How do you cover a patch of exposed aromatic rings and methionine when charged side chains crowd around it? That is the problem posed by this site on a tRNA ligase phosphodiesterase domain-containing protein from the Parcubacteria group. Nonpolar surfaces benefit from being shielded from water, while charged groups need a partner to replace any water they lose.

The target sequence: MQSAHPKNPLLRIFWYNETMEKEIMYTAKFVRDPELLLRKFPPKHVRIFAHHSTIAFKPKNVDGIEIGRKSLMKIIGRAYDEKGDALLVENPISENEYPHITLSCADNVPPFYSNELLKKASENNTIEHFDAPEEIEVIEGYFDGKNEVIEKK

The starting design, a 68-residue minibinder with three helices: NNEEDQEKKDKIFDALLDLFEKEGDKLTYKELSAAHRDILRSFKGLSASVIRSADQMFEVFYHELQQQ

Predicted complex (target, then binder):
Amino acid sequence: MQSAHPKNPLLRIFWYNETMEKEIMYTAKFVRDPELLLRKFPPKHVRIFAHHSTIAFKPKNVDGIEIGRKSLMKIIGRAYDEKGDALLVENPISENEYPHITLSCADNVPPFYSNELLKKASENNTIEHFDAPEEIEVIEGYFDGKNEVIEKK
Amino acid sequence: NNEEDQEKKDKIFDALLDLFEKEGDKLTYKELSAAHRDILRSFKGLSASVIRSADQMFEVFYHELQQQ
């Protein structure tokens, strides 16, 4: 119970507790200008995301990233179907088999469907690959459960 | 302002935690997503920043649930 104010009984045993470390829900490269990205790549579905490319989900620490590091990330392809809509990106430190940015999802489709979408599109050779990849500005950081942390402490 | 937004994020976080603790193993993504929208609708004047964070909270909670 050490790291957090008690919020709810069962999930409050969520232990960052004795170390006083901040919770890390996921590390990512965050898109600096989602509106620009969506103008370049109009979404196919109604639920809009376009916020990040995940590096690791629930990592034990942030040793694999440099919080606040700005870079250009190449957008190398796109896939979509009736459920999802995702950009394939160059994010070589991502633990995902198909590093991506989810642009949009149909109603009731979670954004992690993009992993299945890209796997199927890769296997069927239906990923649209770009000859001249666009680049977008991103910042490395993590989501702590409430905020995107993109500045060193 | 940022303090008001943070207070709303805190309250939404608590409401989502309660939702997932009570109903997470009983409800589908569709049903949990609808409950999430009802939670957001109960707040007045949510900024785009708060809505974005709340949506990220929801997706993280759901993803964590699937890992159990």

The binder's third helix lies across target M25, Y26, F57, F112 and F143. Its first helix meets the target loop from G145 to N147, and its second reaches target R47 and N108 to P110. Each step mutates the parent sequence, meaning the best design so far, and is judged against it. All structures and binding effects here come from computation rather than measurement.

## Step 1: H63Q

The H63Q variant is predicted to gain affinity for the target. On the third helix, glutamine rests against target F57 and F112 just as histidine does, so the contacts alone do not explain the gain. This variant becomes the parent sequence.

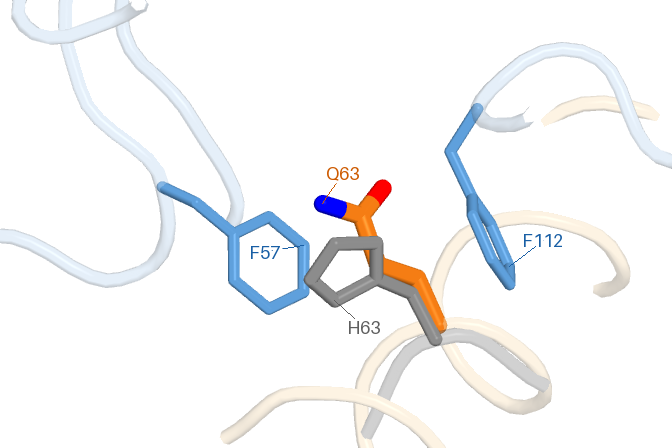
H63Q beside target F57 and F112, with the old side chain in gray, the new one in orange and target residues in blue. Here and below, any dashes link polar atoms that lie close in one sampled model; the text follows the consensus of the predictions, so the two can differ.

## Step 2: K30E

K30E is likely neutral for binding, relative to the parent sequence. This second-helix position touches target N108 with either charge, which seems reasonable beside an uncharged amide. Binder R52 also picks up a hydrogen bond to target H51, without evident benefit. The binder keeps K30.

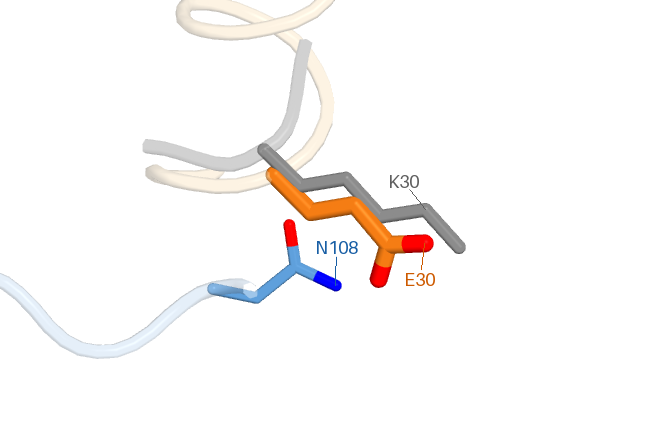
K30E next to target N108.

## Step 3: E7A+Q63W

Following E7A+Q63W, the modelled complex shows improved binding. Position 7, on the first helix, makes no lasting target contact in either form. Tryptophan at 63 stays on target F57 but trades F112 for K58, whose long carbon chain may suit a broad ring. Elsewhere, binder R52 gains hydrogen bonds to the backbone of target V31 and H51, while binder S53 loses its bond to the target K146 backbone. Neither mutation can be credited alone, and both carry forward.

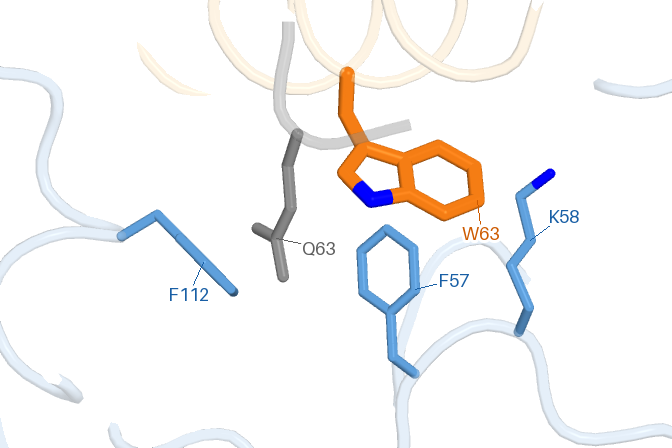
Q63W with target F57, K58 and F112.

## Step 4: K9Y+F61M

With K9Y+F61M, the binder is expected to bind more weakly. On the first helix, lysine's hydrogen bond to target N147 gives way to a tyrosine that lies against G145 and K146 and bonds to the G145 backbone. Binder M61, on the third helix, only grazes target W15. The binder shifts, and its R52 loses the backbone bonds just gained. Either mutation could be responsible, and neither is kept.

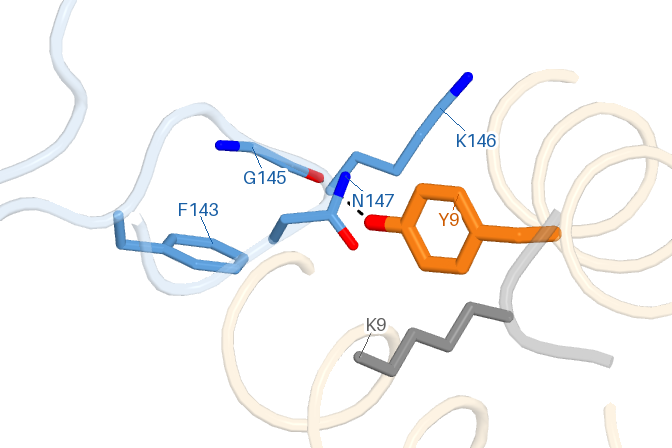
K9Y near target F143, G145, K146 and N147.

## Step 5: Y29D+M57Y

The Y29D+M57Y variant is predicted to lose a great deal of affinity. On the second helix, Y29 hydrogen-bonds to target R47 and covers N108, V109 and P110, whereas the short aspartate reaches only P110. Binder Y57 spreads onto target F143 and G145, but the binder moves and its E59 loses a salt bridge to target R47. Removing the ring at 29 is a plausible cause, though the bulk at 57 may also contribute. Both are dropped.

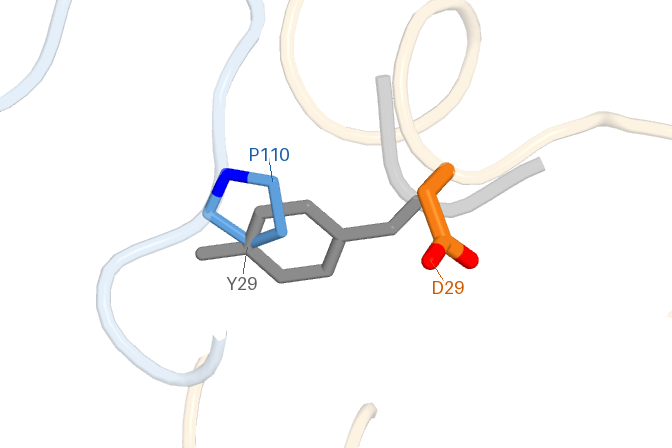
Y29D beside target P110, with the old binder laid onto the new pose.

## Step 6: Q6L+R52Q

Q6L+R52Q is likely very detrimental to binding. Binder position 6 only brushes the target either way. On the third helix, R52 forms a salt bridge with target E148 and bonds to the backbone of V31 and H51; glutamine merely leans on H51. Binder Q56 also lets go of target E148. The pattern suggests that arginine's reach and charge matter here, although it is not mutated alone. The parent sequence stands.

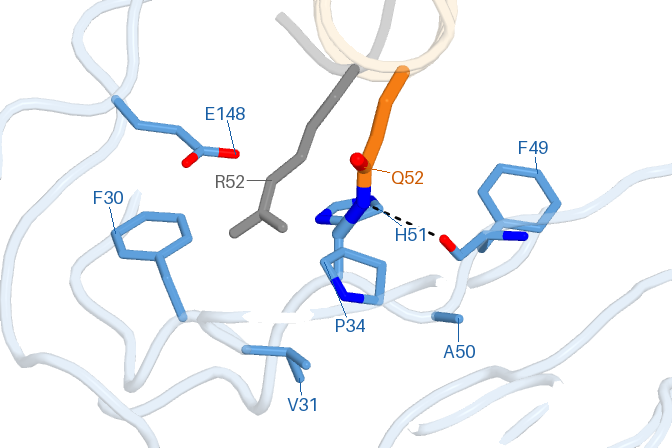
R52Q among target V31, F49, H51 and E148.

## Step 7: V60Q+W63F+E64D+L65F

After V60Q+W63F+E64D+L65F, computed binding is essentially unchanged. Along the third helix, Q60 keeps target M25 and exchanges F143 for F57, while binder F63 sits against target F57 and F112. Binder D64 preserves the salt bridge to target K58, and position 65 stays out of the interface. Similar contacts may explain the tie, or gains and losses may cancel. None is adopted.

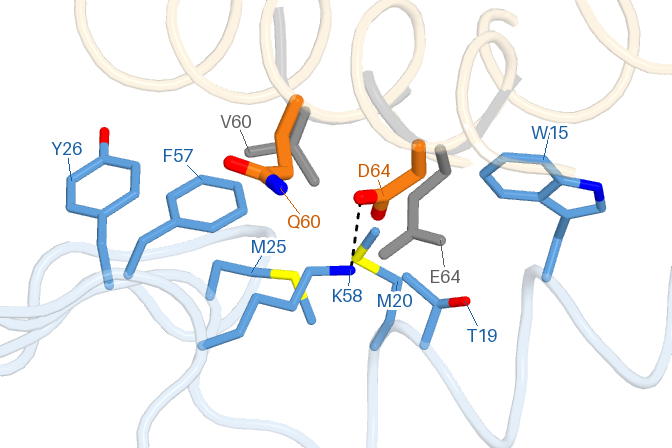
V60Q and E64D with target M25, Y26, F57 and K58.

## Step 8: N2E+Q56D+W63Q+L65K

Following N2E+Q56D+W63Q+L65K, the binder is predicted to bind more strongly. Binder positions 2 and 65 have no stable target contacts, and Q63 returns to target F57 and F112. Binder D56 still touches target F143, but gives up hydrogen bonds to Y26 and E148 and puts its negative charge near E148.

That looks unfavorable, so the local contacts do not explain the result. However, the binder also shifts, bringing its K9 and D10 against target K146 and its F13 against target M25, which may compensate. The whole set enters the parent sequence.

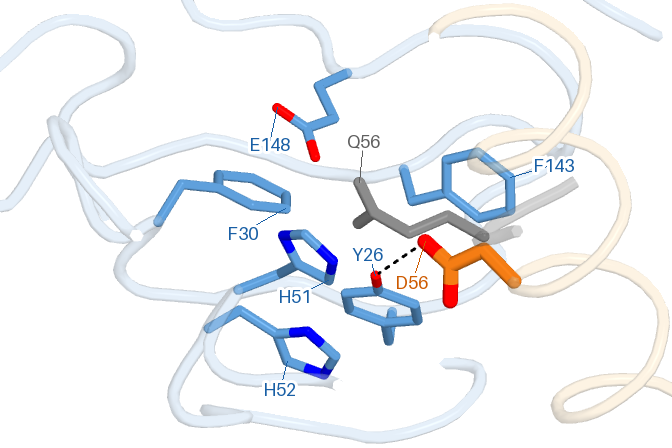
Q56D among target Y26, H51, F143 and E148.

## Step 9: F13Y+S53W+V60E+Q63F

The F13Y+S53W+V60E+Q63F variant is expected to lose much of its affinity. It cannot be placed reliably on the target, so its contacts are unknown. In the parent sequence, the small S53 bonds to the target K146 backbone, and V60 nestles among target M25, Y26, F57 and F143. A bulky ring at the former or a charge at the latter could be disruptive. The set is discarded.

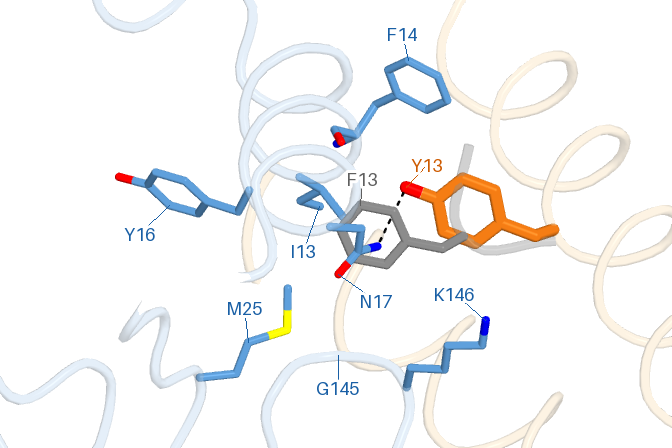
F13Y with target I13, Y16, M25, G145 and K146.

## Step 10: K30T

K30T is likely to have little effect on binding. Threonine keeps the contact with target N108 and adds a hydrogen bond to it, perhaps only replacing one that water would supply. The parent sequence retains lysine.

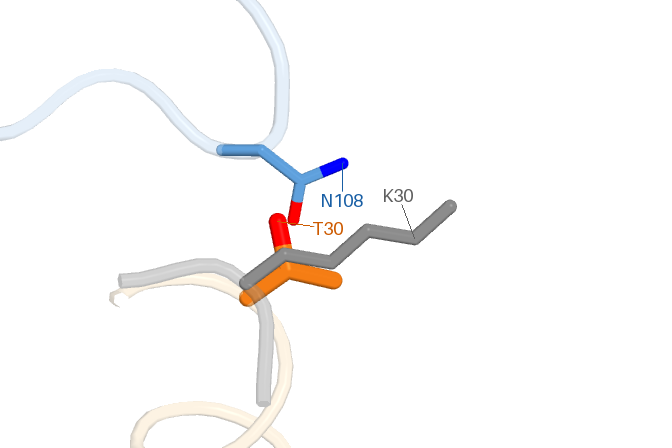
K30T beside target N108.

## Step 11: D56I+M57L+V60E+Y62F

With D56I+M57L+V60E+Y62F, the modelled complex shows severely impaired binding. Binder L57 and F62 keep their predecessors' partners, and I56 removes the like-charge pairing with target E148 while reaching Y26 and H51. Binder E60, however, loses target F57 and F143. A carboxylate in these nonpolar surroundings is the leading suspect, especially since the variant with uncharged Q60 holds level in step 7, but V60E is not isolated. Nothing carries forward.

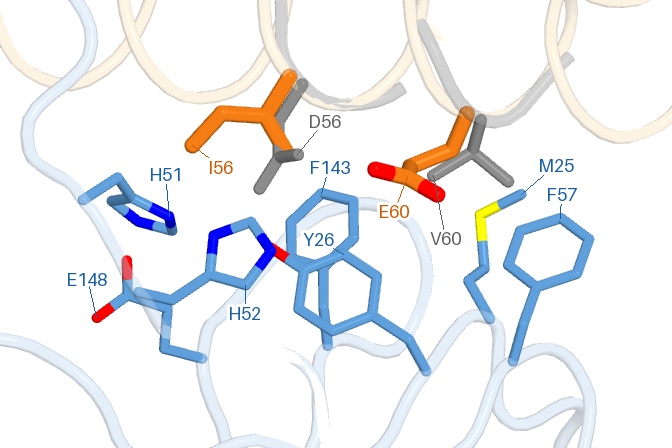
V60E and D56I with target M25, Y26, H51, F57 and F143.

## Step 12: F13K

After F13K, the binder is predicted to bind about as strongly as before. The first-helix phenylalanine lies against target M25, G145 and K146, while lysine hardly reaches G145. Apparently the ring contributes less than its contacts suggest. F13 remains in the parent sequence.

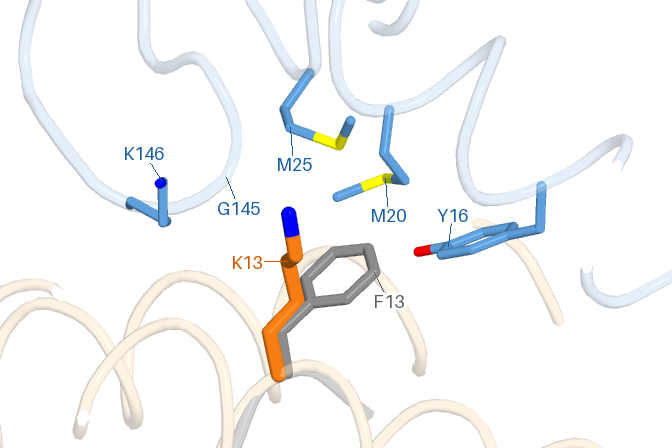
F13K near target M25, G145 and K146.

## Step 13: E21D

The E21D variant is expected to keep the affinity of the parent sequence. Shortening this first-helix acid swaps contact with target P9 for a salt bridge to R12. Water competes well for charged groups, which may be why the new pair brings no advantage. The mutation is not retained.

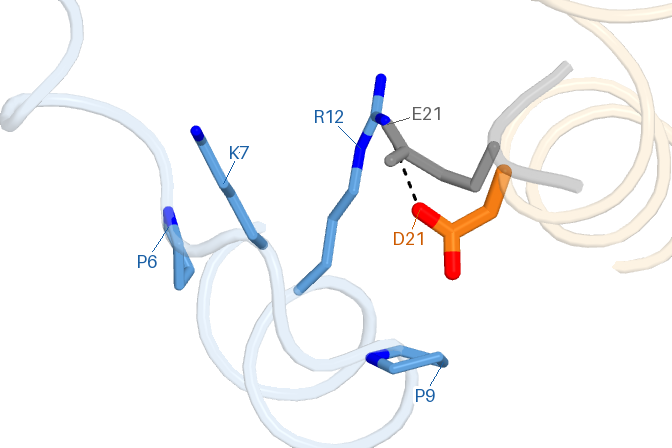
E21D with target P9 and R12.

## Step 14: D56S+M57A

D56S+M57A is likely neutral for binding. Both smaller side chains still touch target F143. Serine removes the negative charge near target E148, while alanine gives up target M25 and G145. These effects may offset each other, or both may be minor. The parent sequence is unchanged.

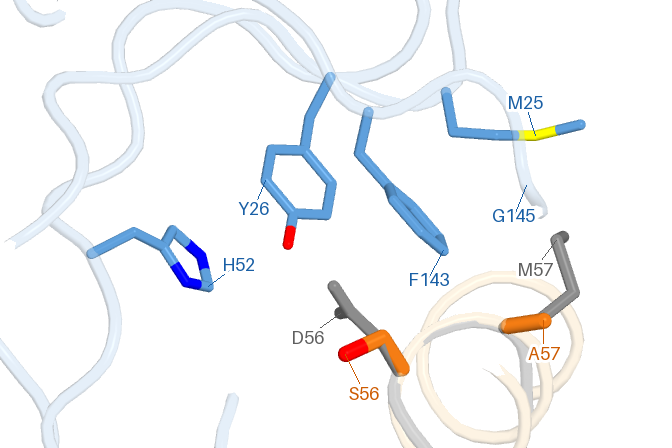
M57A and D56S beside target M25, Y26, F143 and G145.

## Step 15: F13Y

Following F13Y, the complex shows about the same computed binding. Tyrosine holds on to target G145 and K146 but loses M25, and is not adopted. This agrees with the tolerance for lysine here, and suggests that F13Y alone does not account for step 9.

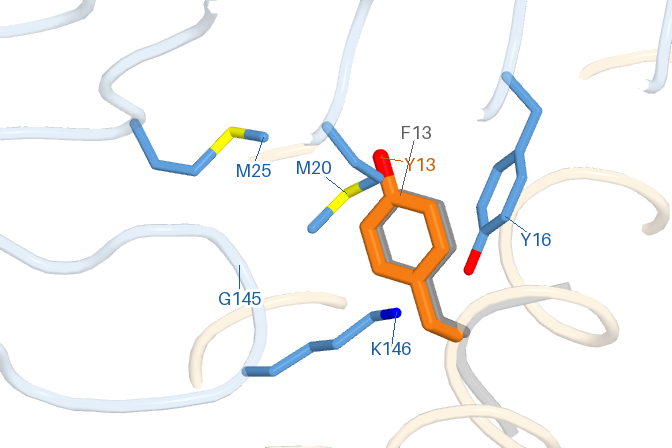
F13Y next to target M25, G145 and K146.

## Step 16: F61D

With F61D, the binder is predicted to bind far more weakly. Binder F61 has no persistent target contact, yet the variant yields no dependable bound arrangement, so lost interface contacts offer no explanation. The ring may help hold the binder's own helices together, a job poorly suited to a small, charged side chain. Phenylalanine stays.

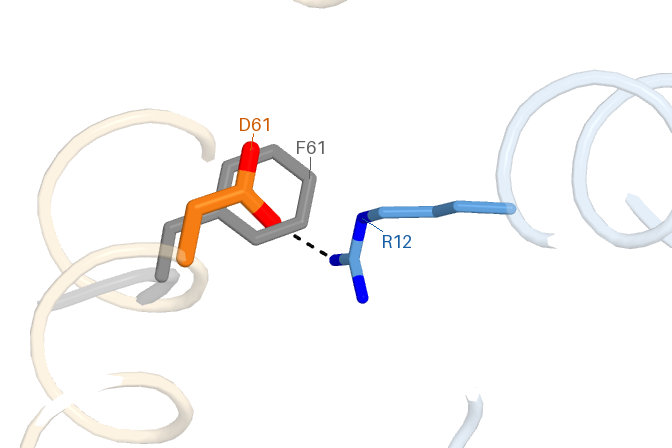
F61D with target R12.

## Step 17: K9W

The K9W variant is predicted to lose affinity. Tryptophan lies on target G145 and K146 but gives up lysine's hydrogen bond to N147. Binder Q6 also switches its bond from target N147 to K146. As with the tyrosine in step 4, a ring seems to serve this loop less well than a flexible hydrogen-bond donor. The binder keeps K9.

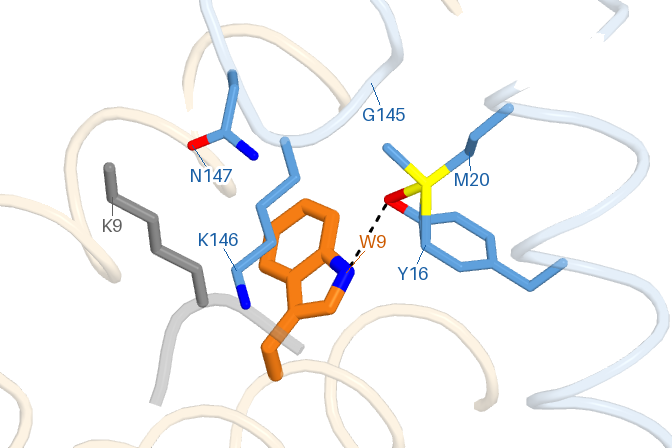
K9W beside target G145, K146 and N147.

## Step 18: E64K

E64K is likely to be strongly detrimental to binding. Near the end of the third helix, glutamate forms salt bridges with target R12 and K58 and touches F57. Lysine finds target E23 instead, but sits close to the positive K58. Since the variant with D64 holds level in step 7, negative charge appears to be what counts. The mutation is rejected.

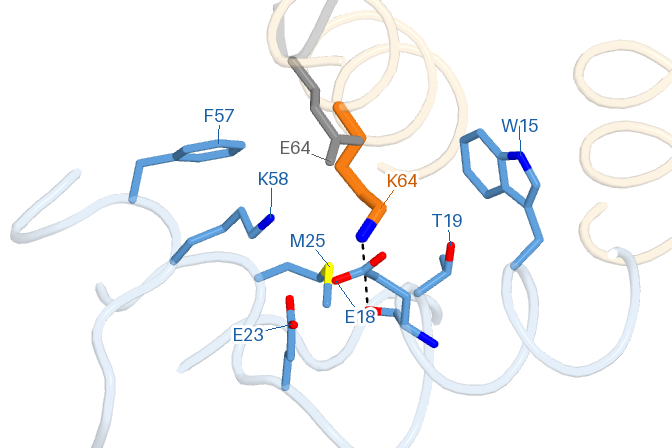
E64K among target E23, F57 and K58.

## Step 19: K30I+R52T+S53Q+D56F

After K30I+R52T+S53Q+D56F, predicted binding is greatly impaired, and the binder's placement is too uncertain to read new contacts. Threonine cannot reproduce the salt bridge from binder R52 to target E148, echoing step 6. Larger side chains at 53 and 56 might also crowd target K146 and F143, so the cause remains open. None is kept.

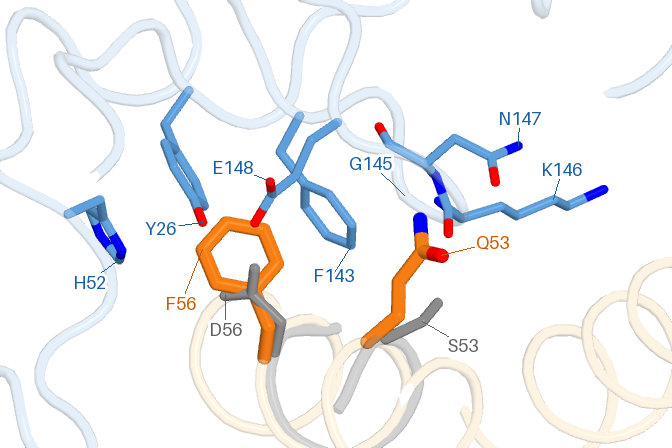
D56F and S53Q near target Y26, F143, K146 and E148, with the variant laid onto the earlier design's pose.

## What this target wants

The best design comes from step 8 and is predicted to bind far better than the start. Its net mutations are N2E+E7A+Q56D+H63Q+L65K.

The final sequence: NEEEDQAKKDKIFDALLDLFEKEGDKLTYKELSAAHRDILRSFKGLSASVIRSADDMFEVFYQEKQQQ

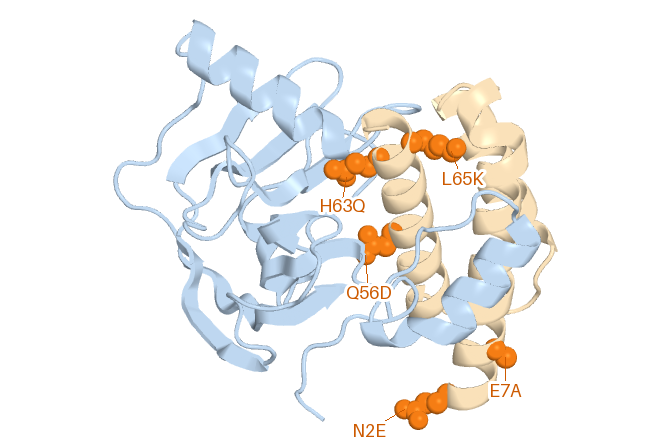
The final complex, with the target in pale blue, the binder in pale orange and side chains that differ from the start as orange spheres.

The predictions favor a third helix with an uncharged center and complementary charges on either side. Binder V60 sits among target M25, Y26, F57 and F143, while binder R52 pairs with target E148, binder E59 with target R47, and binder E64 with target R12 and K58. The case for an acid at 64 is the most direct; those for 52 and 60 rest on combined mutations, and 59 is untested. At 63, glutamine is favored over histidine.

On the other helices, the predictions favor lysine at 9 to bond with target N147 and, less certainly, tyrosine at 29 to cover target N108 to P110. Binder positions 13 and 30 accept varied side chains, 21 accepts a shorter acid, and 56 and 57 can shrink together.

They argue against a positive charge at 64, a large ring at 9 and, probably, an acid at 60 or a shorter, neutral residue at 52. They also favor keeping phenylalanine at 61, where aspartate is very costly even though the original ring makes no lasting contact with the target.